The target is the HPr-rel-A system PqqD family peptide chaperone from Kineobactrum sediminis.

Target sequence: MTVIEAECGLALAAYGVRWRAWDDATVIYDPISGDTHRIDKPSGAMLRALSEQGAMETARLRARVDPSGDEAHFLAVAGLLLDLDVLEQA

Starting binder sequence: SLPETVTVTVTLTSKDTGETVTVTVTVTRNFGIVTVTWPEDARPTKVEFNDDDGTVTIETNKGTFDLDAEEFNKAFEKKVEELVEEQQ

Computed backbone of the complex, before any changes:
Amino acid sequence: MTVIEAECGLALAAYGVRWRAWDDATVIYDPISGDTHRIDKPSGAMLRALSEQGAMETARLRARVDPSGDEAHFLAVAGLLLDLDVLEQA
Amino acid sequence: SLPETVTVTVTLTSKDTGETVTVTVTVTRNFGIVTVTWPEDARPTKVEFNDDDGTVTIETNKGTFDLDAEEFNKAFEKKVEELVEEQQ
Repeated sequence: MTVIEAECGLALAAYGVRWRAWDDATVIYDPISGDTHRIDKPSGAMLRALSEQGAMETARLRARVDPSGDEAHFLAVAGLLLDLDVLEQA
Repeated sequence: SLPETVTVTVTLTSKDTGETVTVTVTVTRNFGIVTVTWPEDARPTKVEFNDDDGTVTIETNKGTFDLDAEEFNKAFEKKVEELVEEQQ
């Protein structure tokens, strides 16, 4: 599991995963691995923010998406998305 | 904390033909992320999200399936929860 710092810049992976948000989940298809991922709504908001606003520091992303949430948990989720190649460092 | 990984068998049904295929997948849940790893002989080669009706078209070497995207993903998540509970 990748451990990231609040200063780390995050962006959606440049090669382009396919993803779609619905009422209670976001589904991601990775055309390189062929895997599908289902993520919860708070994590899907991370993808939406990066898609709409471009790359940003992890601390700024957290402040927009889940400011009252546990920081360690947010960083763990972001690190896992980096490991899955859904996100990349910018 | 620790990722939860199970092997599940799912049945995919084509909306157009009613044809079914049974696929054994590995499902991993970690921090609310559910990853479905498909066997090579039934791995999706193309996935299209259809915004107009909320469906997903999945092309595999076993056929092409139009699925309700929400039902598709909820079915995997629910089965993982059942198997984890049984193992505890």

Nothing described here was made or tested in a laboratory: the structures are computed models, and every effect on binding is a prediction.

The starting binder is the first working design. Its Phe49, in strand 4, lies against the target's Arg18, Trp19, Arg20, Trp22 and Val27. Judge the F49Q design: is binding to the target predicted to drop?

Yes, it is predicted to drop, and Phe49 stays. The model cannot place Gln49 with any certainty, so its new contacts are unknown. A likely reason is that glutamine is polar and lacks the aromatic ring that covered this partly greasy patch of the target.

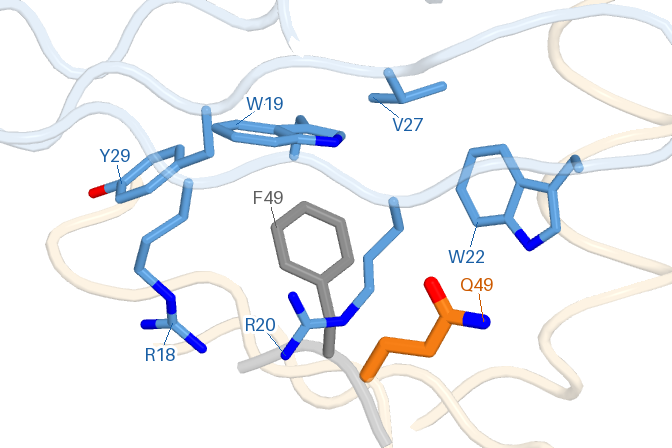
Close-up of F49Q, with the old side chain in gray, the new one in orange and the target's Arg18, Trp19, Arg20, Trp22, Val27 and Tyr29 in blue. In every panel, a dashed line is a polar contact in that particular model; the description keeps to bonds found in a majority of the models.

Val34 sits in the binder's strand 3, where its backbone hydrogen-bonds with the backbone of the target's Arg38. Does the V34I design represent an improvement in predicted binding?

No; predicted binding is neither better nor worse, and the working design keeps Val34. Ile34 makes the same backbone pairing with Arg38. The edit adds only a little nonpolar bulk, which probably leaves the strand much as it was.

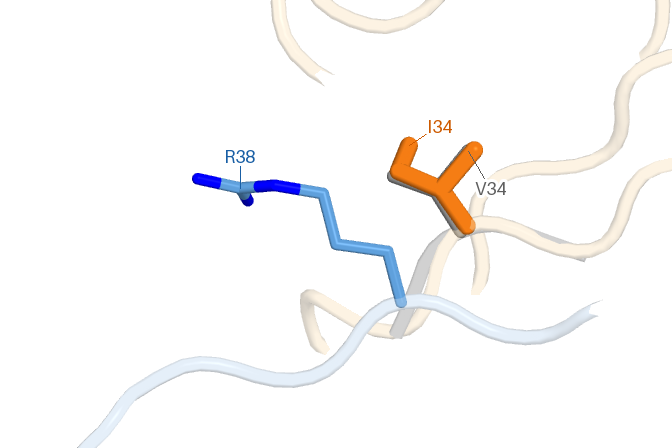
Close-up of V34I, showing the old and new side chains beside the target's Arg38.

Arg43, in a binder loop, rests against the target's Gly34. What is the net effect on predicted binding when the working design is altered to give the R43N design?

A net loss, so Arg43 stays. The modelled position of Asn43 is too uncertain to read contacts from. Asparagine is shorter and carries no charge, so it may simply fail to replace what the long, positive arginine does at this edge.

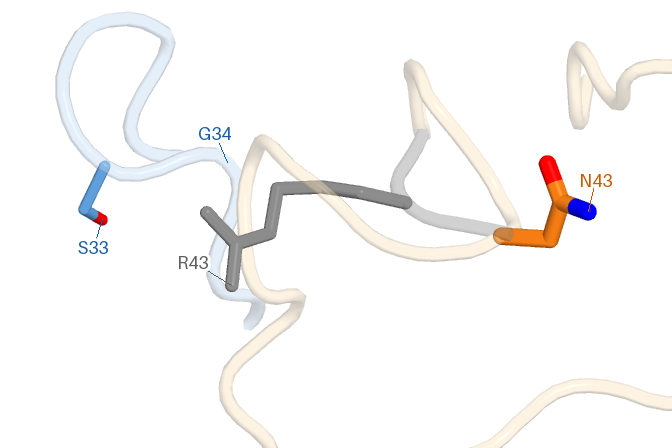
Close-up of R43N, with the variant laid onto the earlier design's pose and the target's Ser33 and Gly34 drawn.

Asn73 is in the binder's helix 1 and touches the target's Arg38. Judge the N73F design: does predicted binding drop?

No, it climbs, and Phe73 joins the working design. The new side chain reaches the target's Val27 and Thr36 as well as Arg38. Phenylalanine is larger and far more nonpolar than asparagine, which probably suits a spot beside Val27. Elsewhere, the backbone of the binder's Val47 gains a hydrogen bond to Arg18, while Arg43 loses its contact with Gly34.

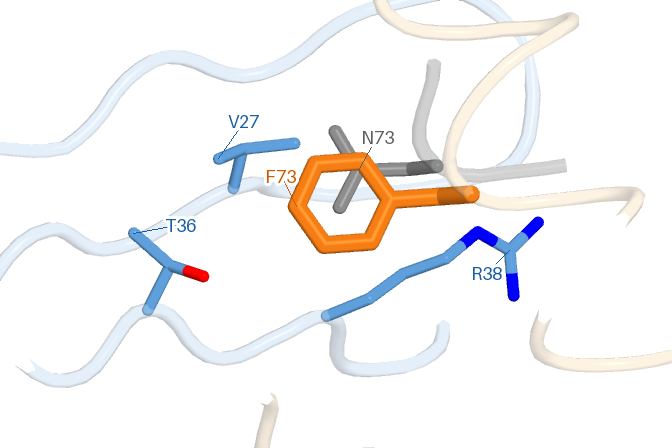
Close-up of N73F, showing the old and new side chains with the target's Val27, Thr36 and Arg38.

Return to Val34 in strand 3, still paired through its backbone with the target's Arg38. Does the V34A design represent an improvement in predicted binding?

No, a regression, and Val34 is kept. The backbone pairing survives in Ala34, so losing it cannot be the explanation. Alanine is smaller than valine or isoleucine, and the lost nonpolar bulk may be what costs the design. The binder's Phe49 also loses its contact with the target's Val27, while Glu77 gains one with Arg38.

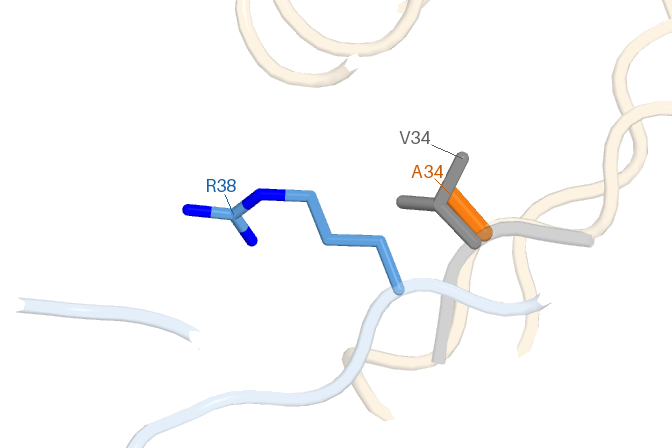
Close-up of V34A, showing the old and new side chains beside the target's Arg38.

In the current working design, the side chain of Arg43 hydrogen-bonds to the target's backbone at Ile32 and Ser33. What is the net effect on predicted binding of the R43K edit?

No net effect, and Arg43 remains. Lys43 still hydrogen-bonds to the backbone of Ser33, though not of Ile32, and it touches Gly34. Lysine shares arginine's length and positive charge, which may be why it serves about equally well where asparagine did not.

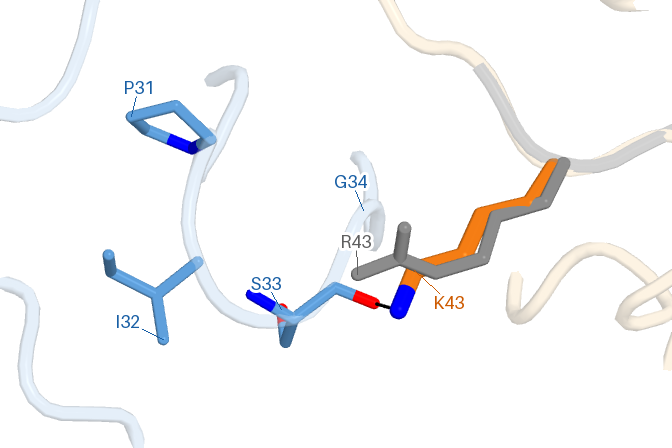
Close-up of R43K, showing the old and new side chains with the target's Pro31, Ile32, Ser33 and Gly34.

Ile58, in strand 5 of the binder, has no lasting contact with the target. Judge the I58L design: is binding predicted to drop?

No, it climbs, and Leu58 is carried forward. Leu58 now meets the target's Thr36. Leucine and isoleucine are equally greasy and differ in where they branch, so the gain probably comes from shape. Nearby, the binder's Thr37 touches Asp35, Arg43 regains Gly34, and Val47 trades its backbone hydrogen bond to Arg18 for side-chain contact with the same residue.

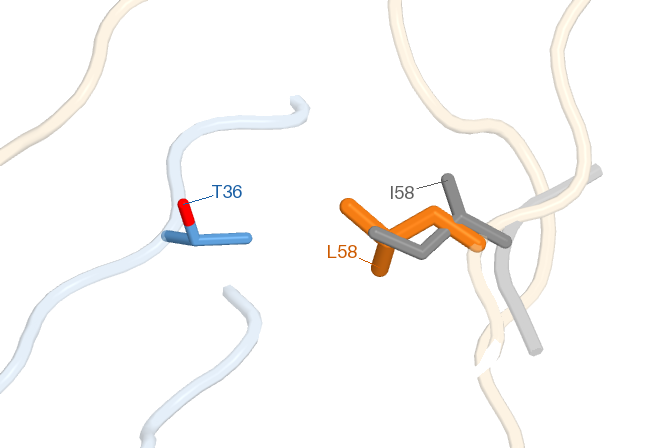
Close-up of I58L, showing the old and new side chains with the target's Thr36.

Val36, in strand 3, pairs backbone to backbone with the target's Thr36. Does the V36L design represent an improvement in predicted binding?

No, a regression, so Val36 stays. Leu36 keeps the backbone pairing, and the binder's Ile33 even gains contact with the target's Leu84. Phe49, however, loses its touch on Val27. The contacts explain the result only in part; the bulkier leucine may disturb its surroundings.

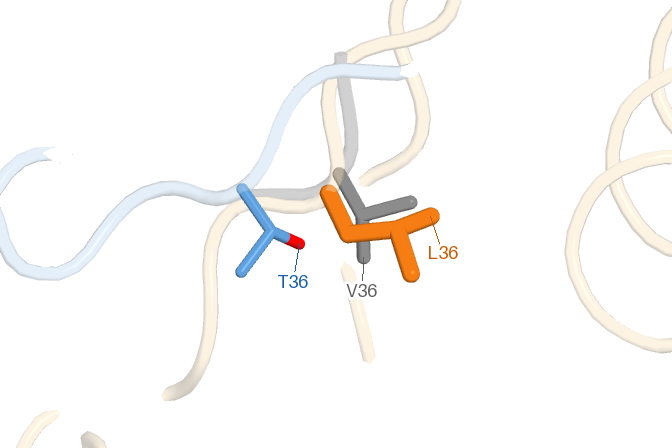
Close-up of V36L, showing the old and new side chains with the target's Thr36.

Gly54, in strand 5, only just grazes the target's Trp22. What is the net effect on predicted binding when the working design is altered to give the G54K design?

A net gain, and Lys54 is kept. Lys54 lies along Trp22 and forms a salt bridge with the target's Asp23. Glycine has no side chain to offer, so the likely benefit is a positive charge set beside a negative one. The binder's Asp51 also gains a hydrogen bond to Trp22, and Phe31 now touches Leu80.

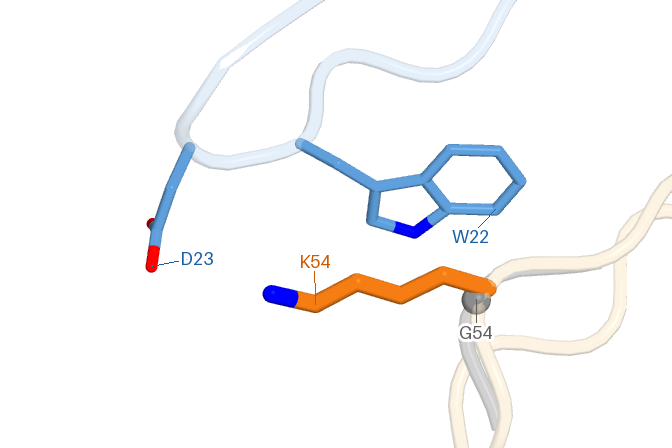
Close-up of G54K, showing the old and new residues with the target's Trp22 and Asp23.

Lys46, in strand 4, makes only slight contact with the target's Tyr29. Judge the K46G design: does predicted binding drop?

No, it holds steady, and the working design is unchanged. Gly46 has the same slight contact with Tyr29. The lysine side chain was probably contributing little, so removing it costs little.

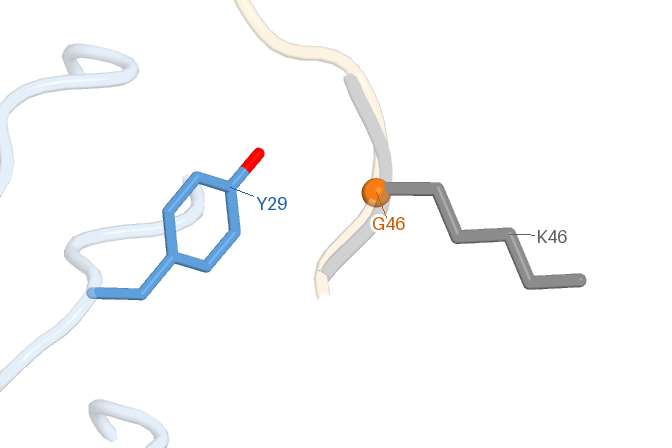
Close-up of K46G, showing the old and new residues with the target's Tyr29.

Val56, in strand 5, rests against the target's Trp22 and Val27. Does the V56I design represent an improvement in predicted binding?

No; it is neither better nor worse, and Val56 stays. Ile56 touches the same two residues, while the binder's Phe31 loses its contact with Leu80. Both side chains are nonpolar and similar in size, so the site probably accepts either.

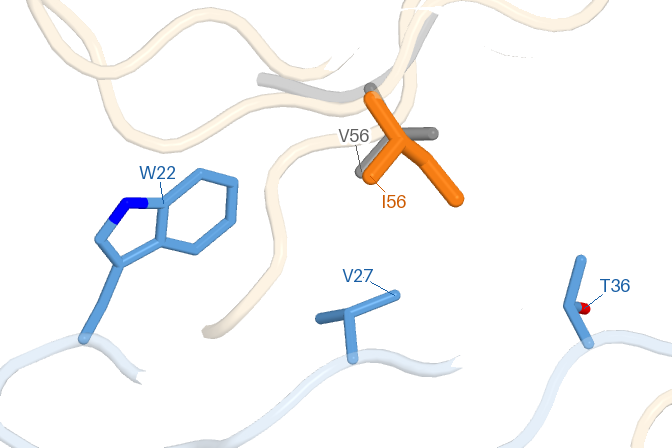
Close-up of V56I, showing the old and new side chains with the target's Trp22, Val27 and Thr36.

Two neighbors in strand 4 change together: Phe49, still against Arg18, Trp19, Arg20, Trp22 and Val27 of the target, and Asn50, which scarcely meets Trp22. What is the net effect on predicted binding of F49I/N50S?

A net loss, so both original residues remain. The whole binder shifts on the target. Ile49 touches only Arg18 and Tyr29, and the backbones of Ile49 and Ser50 both hydrogen-bond to Arg18. Losing the aromatic ring at 49 may well matter, as isoleucine cannot replace it, but the pair does not show how much each edit contributes.

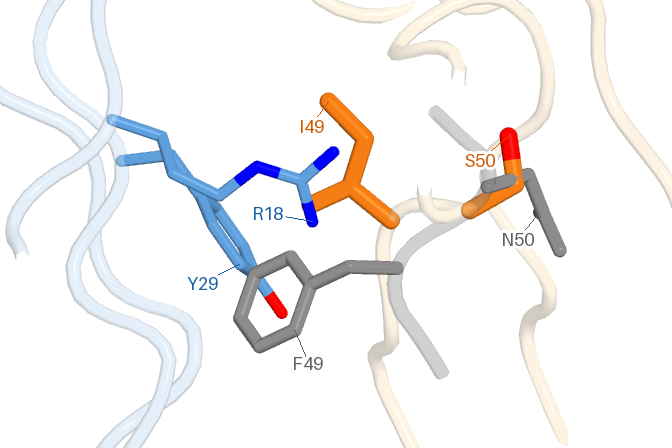
Close-up of F49I/N50S, with the old binder laid onto the new pose and the target's Arg18 and Tyr29 drawn.

Arg43 now hydrogen-bonds through its side chain to the target's backbone at Ile32 and Ser33, and lies against Ser33 and Gly34. Judge the R43G design: is binding predicted to drop?

Yes, and by a large margin; Arg43 is retained. Gly43 has no lasting contact with the target. With no side chain, it cannot make those hydrogen bonds, which is the probable reason. Contacts elsewhere suffer too: the binder's Trp38 loses its hydrogen bond to Thr36, and Leu58 its contact with the same residue.

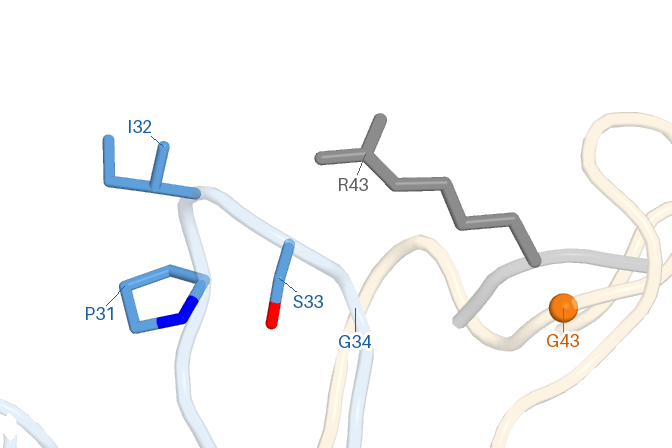
Close-up of R43G, showing the old and new residues with the target's Pro31, Ile32, Ser33 and Gly34.

Next come two edits at once: Lys46, with its faint contact to the target's Tyr29, and Ala69, a helix 1 residue resting on Trp22. Does K46G/A69E represent an improvement in predicted binding?

Yes, an improvement, and both edits enter the working design. Gly46 still only grazes Tyr29. Glu69 touches Trp22, Ala25 and Val27 and forms a salt bridge with the target's Arg38. Since K46G alone made no difference on this same working design, the gain probably owes more to A69E, whose negative charge suits Arg38; A69E was not tried alone. In exchange, Arg43 loses its hydrogen bonds to the target's backbone.

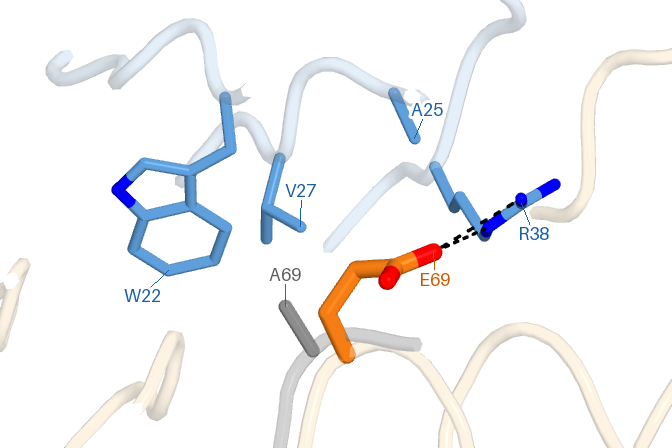
Close-up of A69E, showing the old and new side chains with the target's Trp22, Ala25, Val27 and Arg38.

Val47, in strand 4, lies against the target's Arg18 and Tyr29. What is the net effect on predicted binding when the working design becomes the V47D design?

A net loss, and Val47 stays. Asp47 touches the same two residues and even gains a salt bridge with Arg18. That attraction evidently does not make up for the rest; perhaps a charged group is a poor replacement for a nonpolar one beside Tyr29. The binder's Val56 also loses its contact with Trp22.

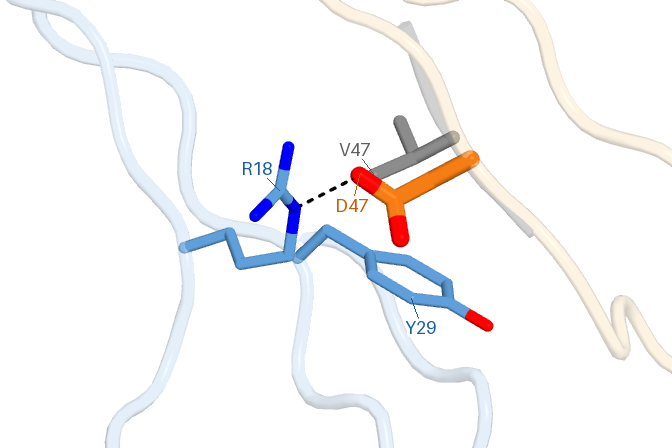
Close-up of V47D, showing the old and new side chains with the target's Arg18 and Tyr29.

Phe73, in helix 1, covers the target's Val27, Thr36 and Arg38. Judge the F73L design: does predicted binding drop?

Yes, it drops, so Phe73 is kept. Leu73 has no lasting contact with the target, and Glu69 lets go of Trp22 and Ala25. Leucine is nonpolar too, but smaller and without a ring, so greasiness alone is probably not enough here.

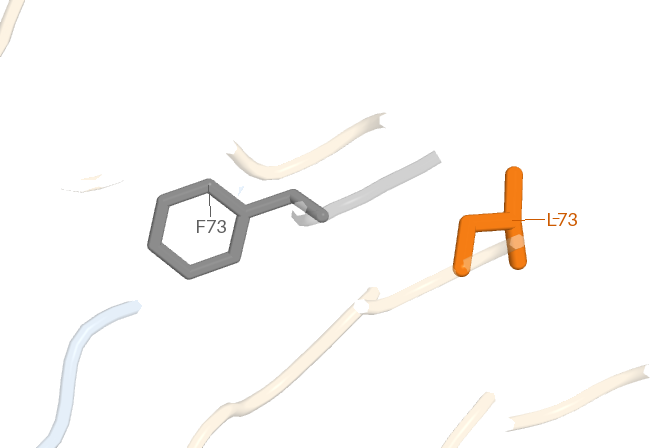
Close-up of F73L, with the old binder laid onto the new pose and no target residue close enough to be drawn.

Two strand residues change together: Val47, against the target's Arg18 and Tyr29, and Lys54, which lies on Trp22 and is salt-bridged to Asp23. Does V47Q/K54V represent an improvement in predicted binding?

No, a large regression, and neither edit is kept. Gln47 touches Tyr29 but not Arg18, and Val54 has no lasting contact. Valine has no charge to pair with Asp23, a plausible part of the loss, though the two edits cannot be separated.

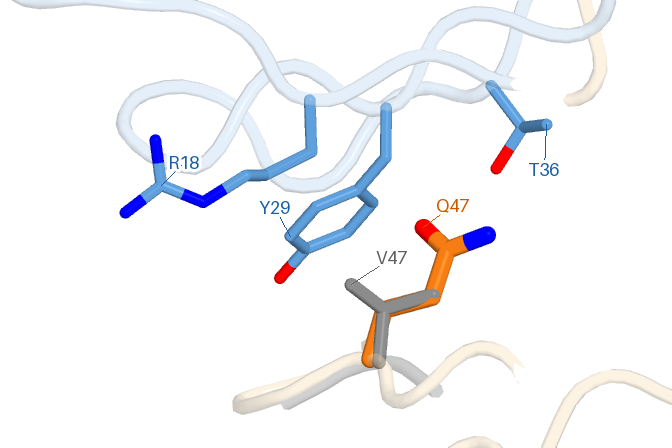
Close-up of V47Q/K54V at position 47, showing the old and new side chains with the target's Arg18, Tyr29 and Thr36.

Lys74, in helix 1, touches the target's Arg38 even though both are positively charged. What is the net effect on predicted binding of the K74E edit?

A net loss, and Lys74 stays. This is surprising, because Glu74 replaces a repulsion with a salt bridge to Arg38. The contacts do not settle why. One possibility is that Arg38 already has two acidic partners in the binder, Glu69 and Glu77, so a third adds little.

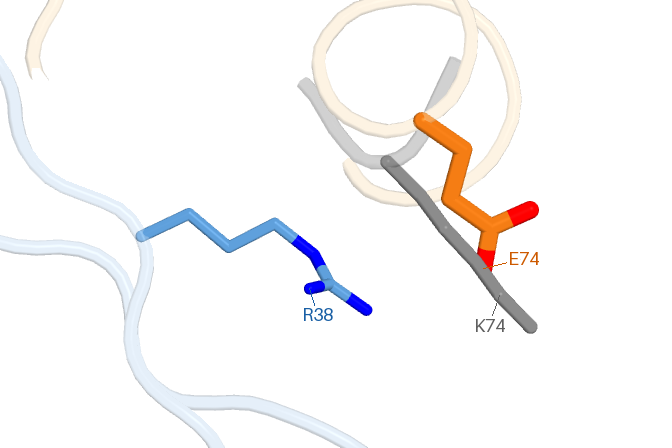
Close-up of K74E, showing the old and new side chains with the target's Arg38.

The best design is therefore the working design that already held K46G/A69E. It differs from the starting binder by N73F, I58L, G54K, K46G and A69E, and is predicted to bind far better.

Final binder sequence: SLPETVTVTVTLTSKDTGETVTVTVTVTRNFGIVTVTWPEDARPTGVEFNDDDKTVTLETNKGTFDLDEEEFFKAFEKKVEELVEEQQ

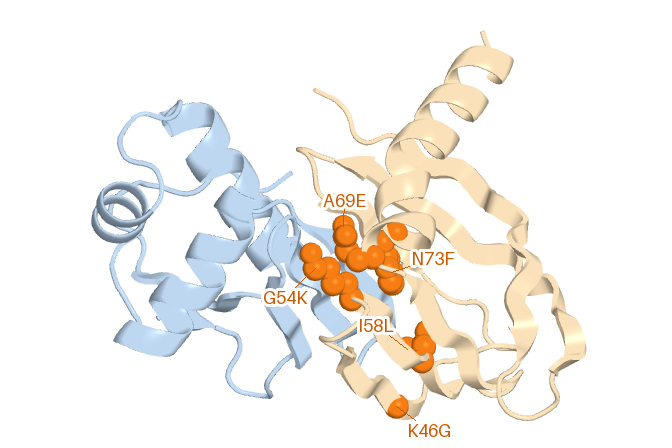
The whole final complex, with the target in pale blue, the binder in pale orange and the side chains that differ from the start as orange spheres.

What does this target want from a binder? The predictions favor broad aromatic side chains at two places. Position 49 should stay phenylalanine, over Arg18, Trp19, Arg20, Trp22 and Val27; glutamine fails there, and isoleucine fails alongside a second edit. Position 73 also favors phenylalanine, over Val27, Thr36 and Arg38, ahead of asparagine or leucine.

Charge helps where it meets its opposite. Lysine at 54 suits Asp23, and glutamate at 69 probably suits Arg38, though it was tried only together with K46G. A new salt bridge is no guarantee, however: aspartate at 47 and glutamate at 74 each gain one and still lose predicted binding. Position 43 favors a long, positive side chain, arginine or lysine, over asparagine or glycine; those comparisons all predate Glu69, after which Arg43's hydrogen bonds disappear from the model.

Along strand 3, where the backbone pairs with the target's Thr36 and Arg38, keep valine or isoleucine at 34 rather than alanine, and valine at 36 rather than leucine. Leucine is favored over isoleucine at 58, while valine and isoleucine do equally well at 56. Position 47 favors valine over aspartate, and glutamine fared badly there in a paired edit. Position 46 tolerates glycine or lysine.

Above all, avoid trimming the side chains that cover Trp22, Val27 and Arg38, or swapping nonpolar ones for polar ones without a clear partner.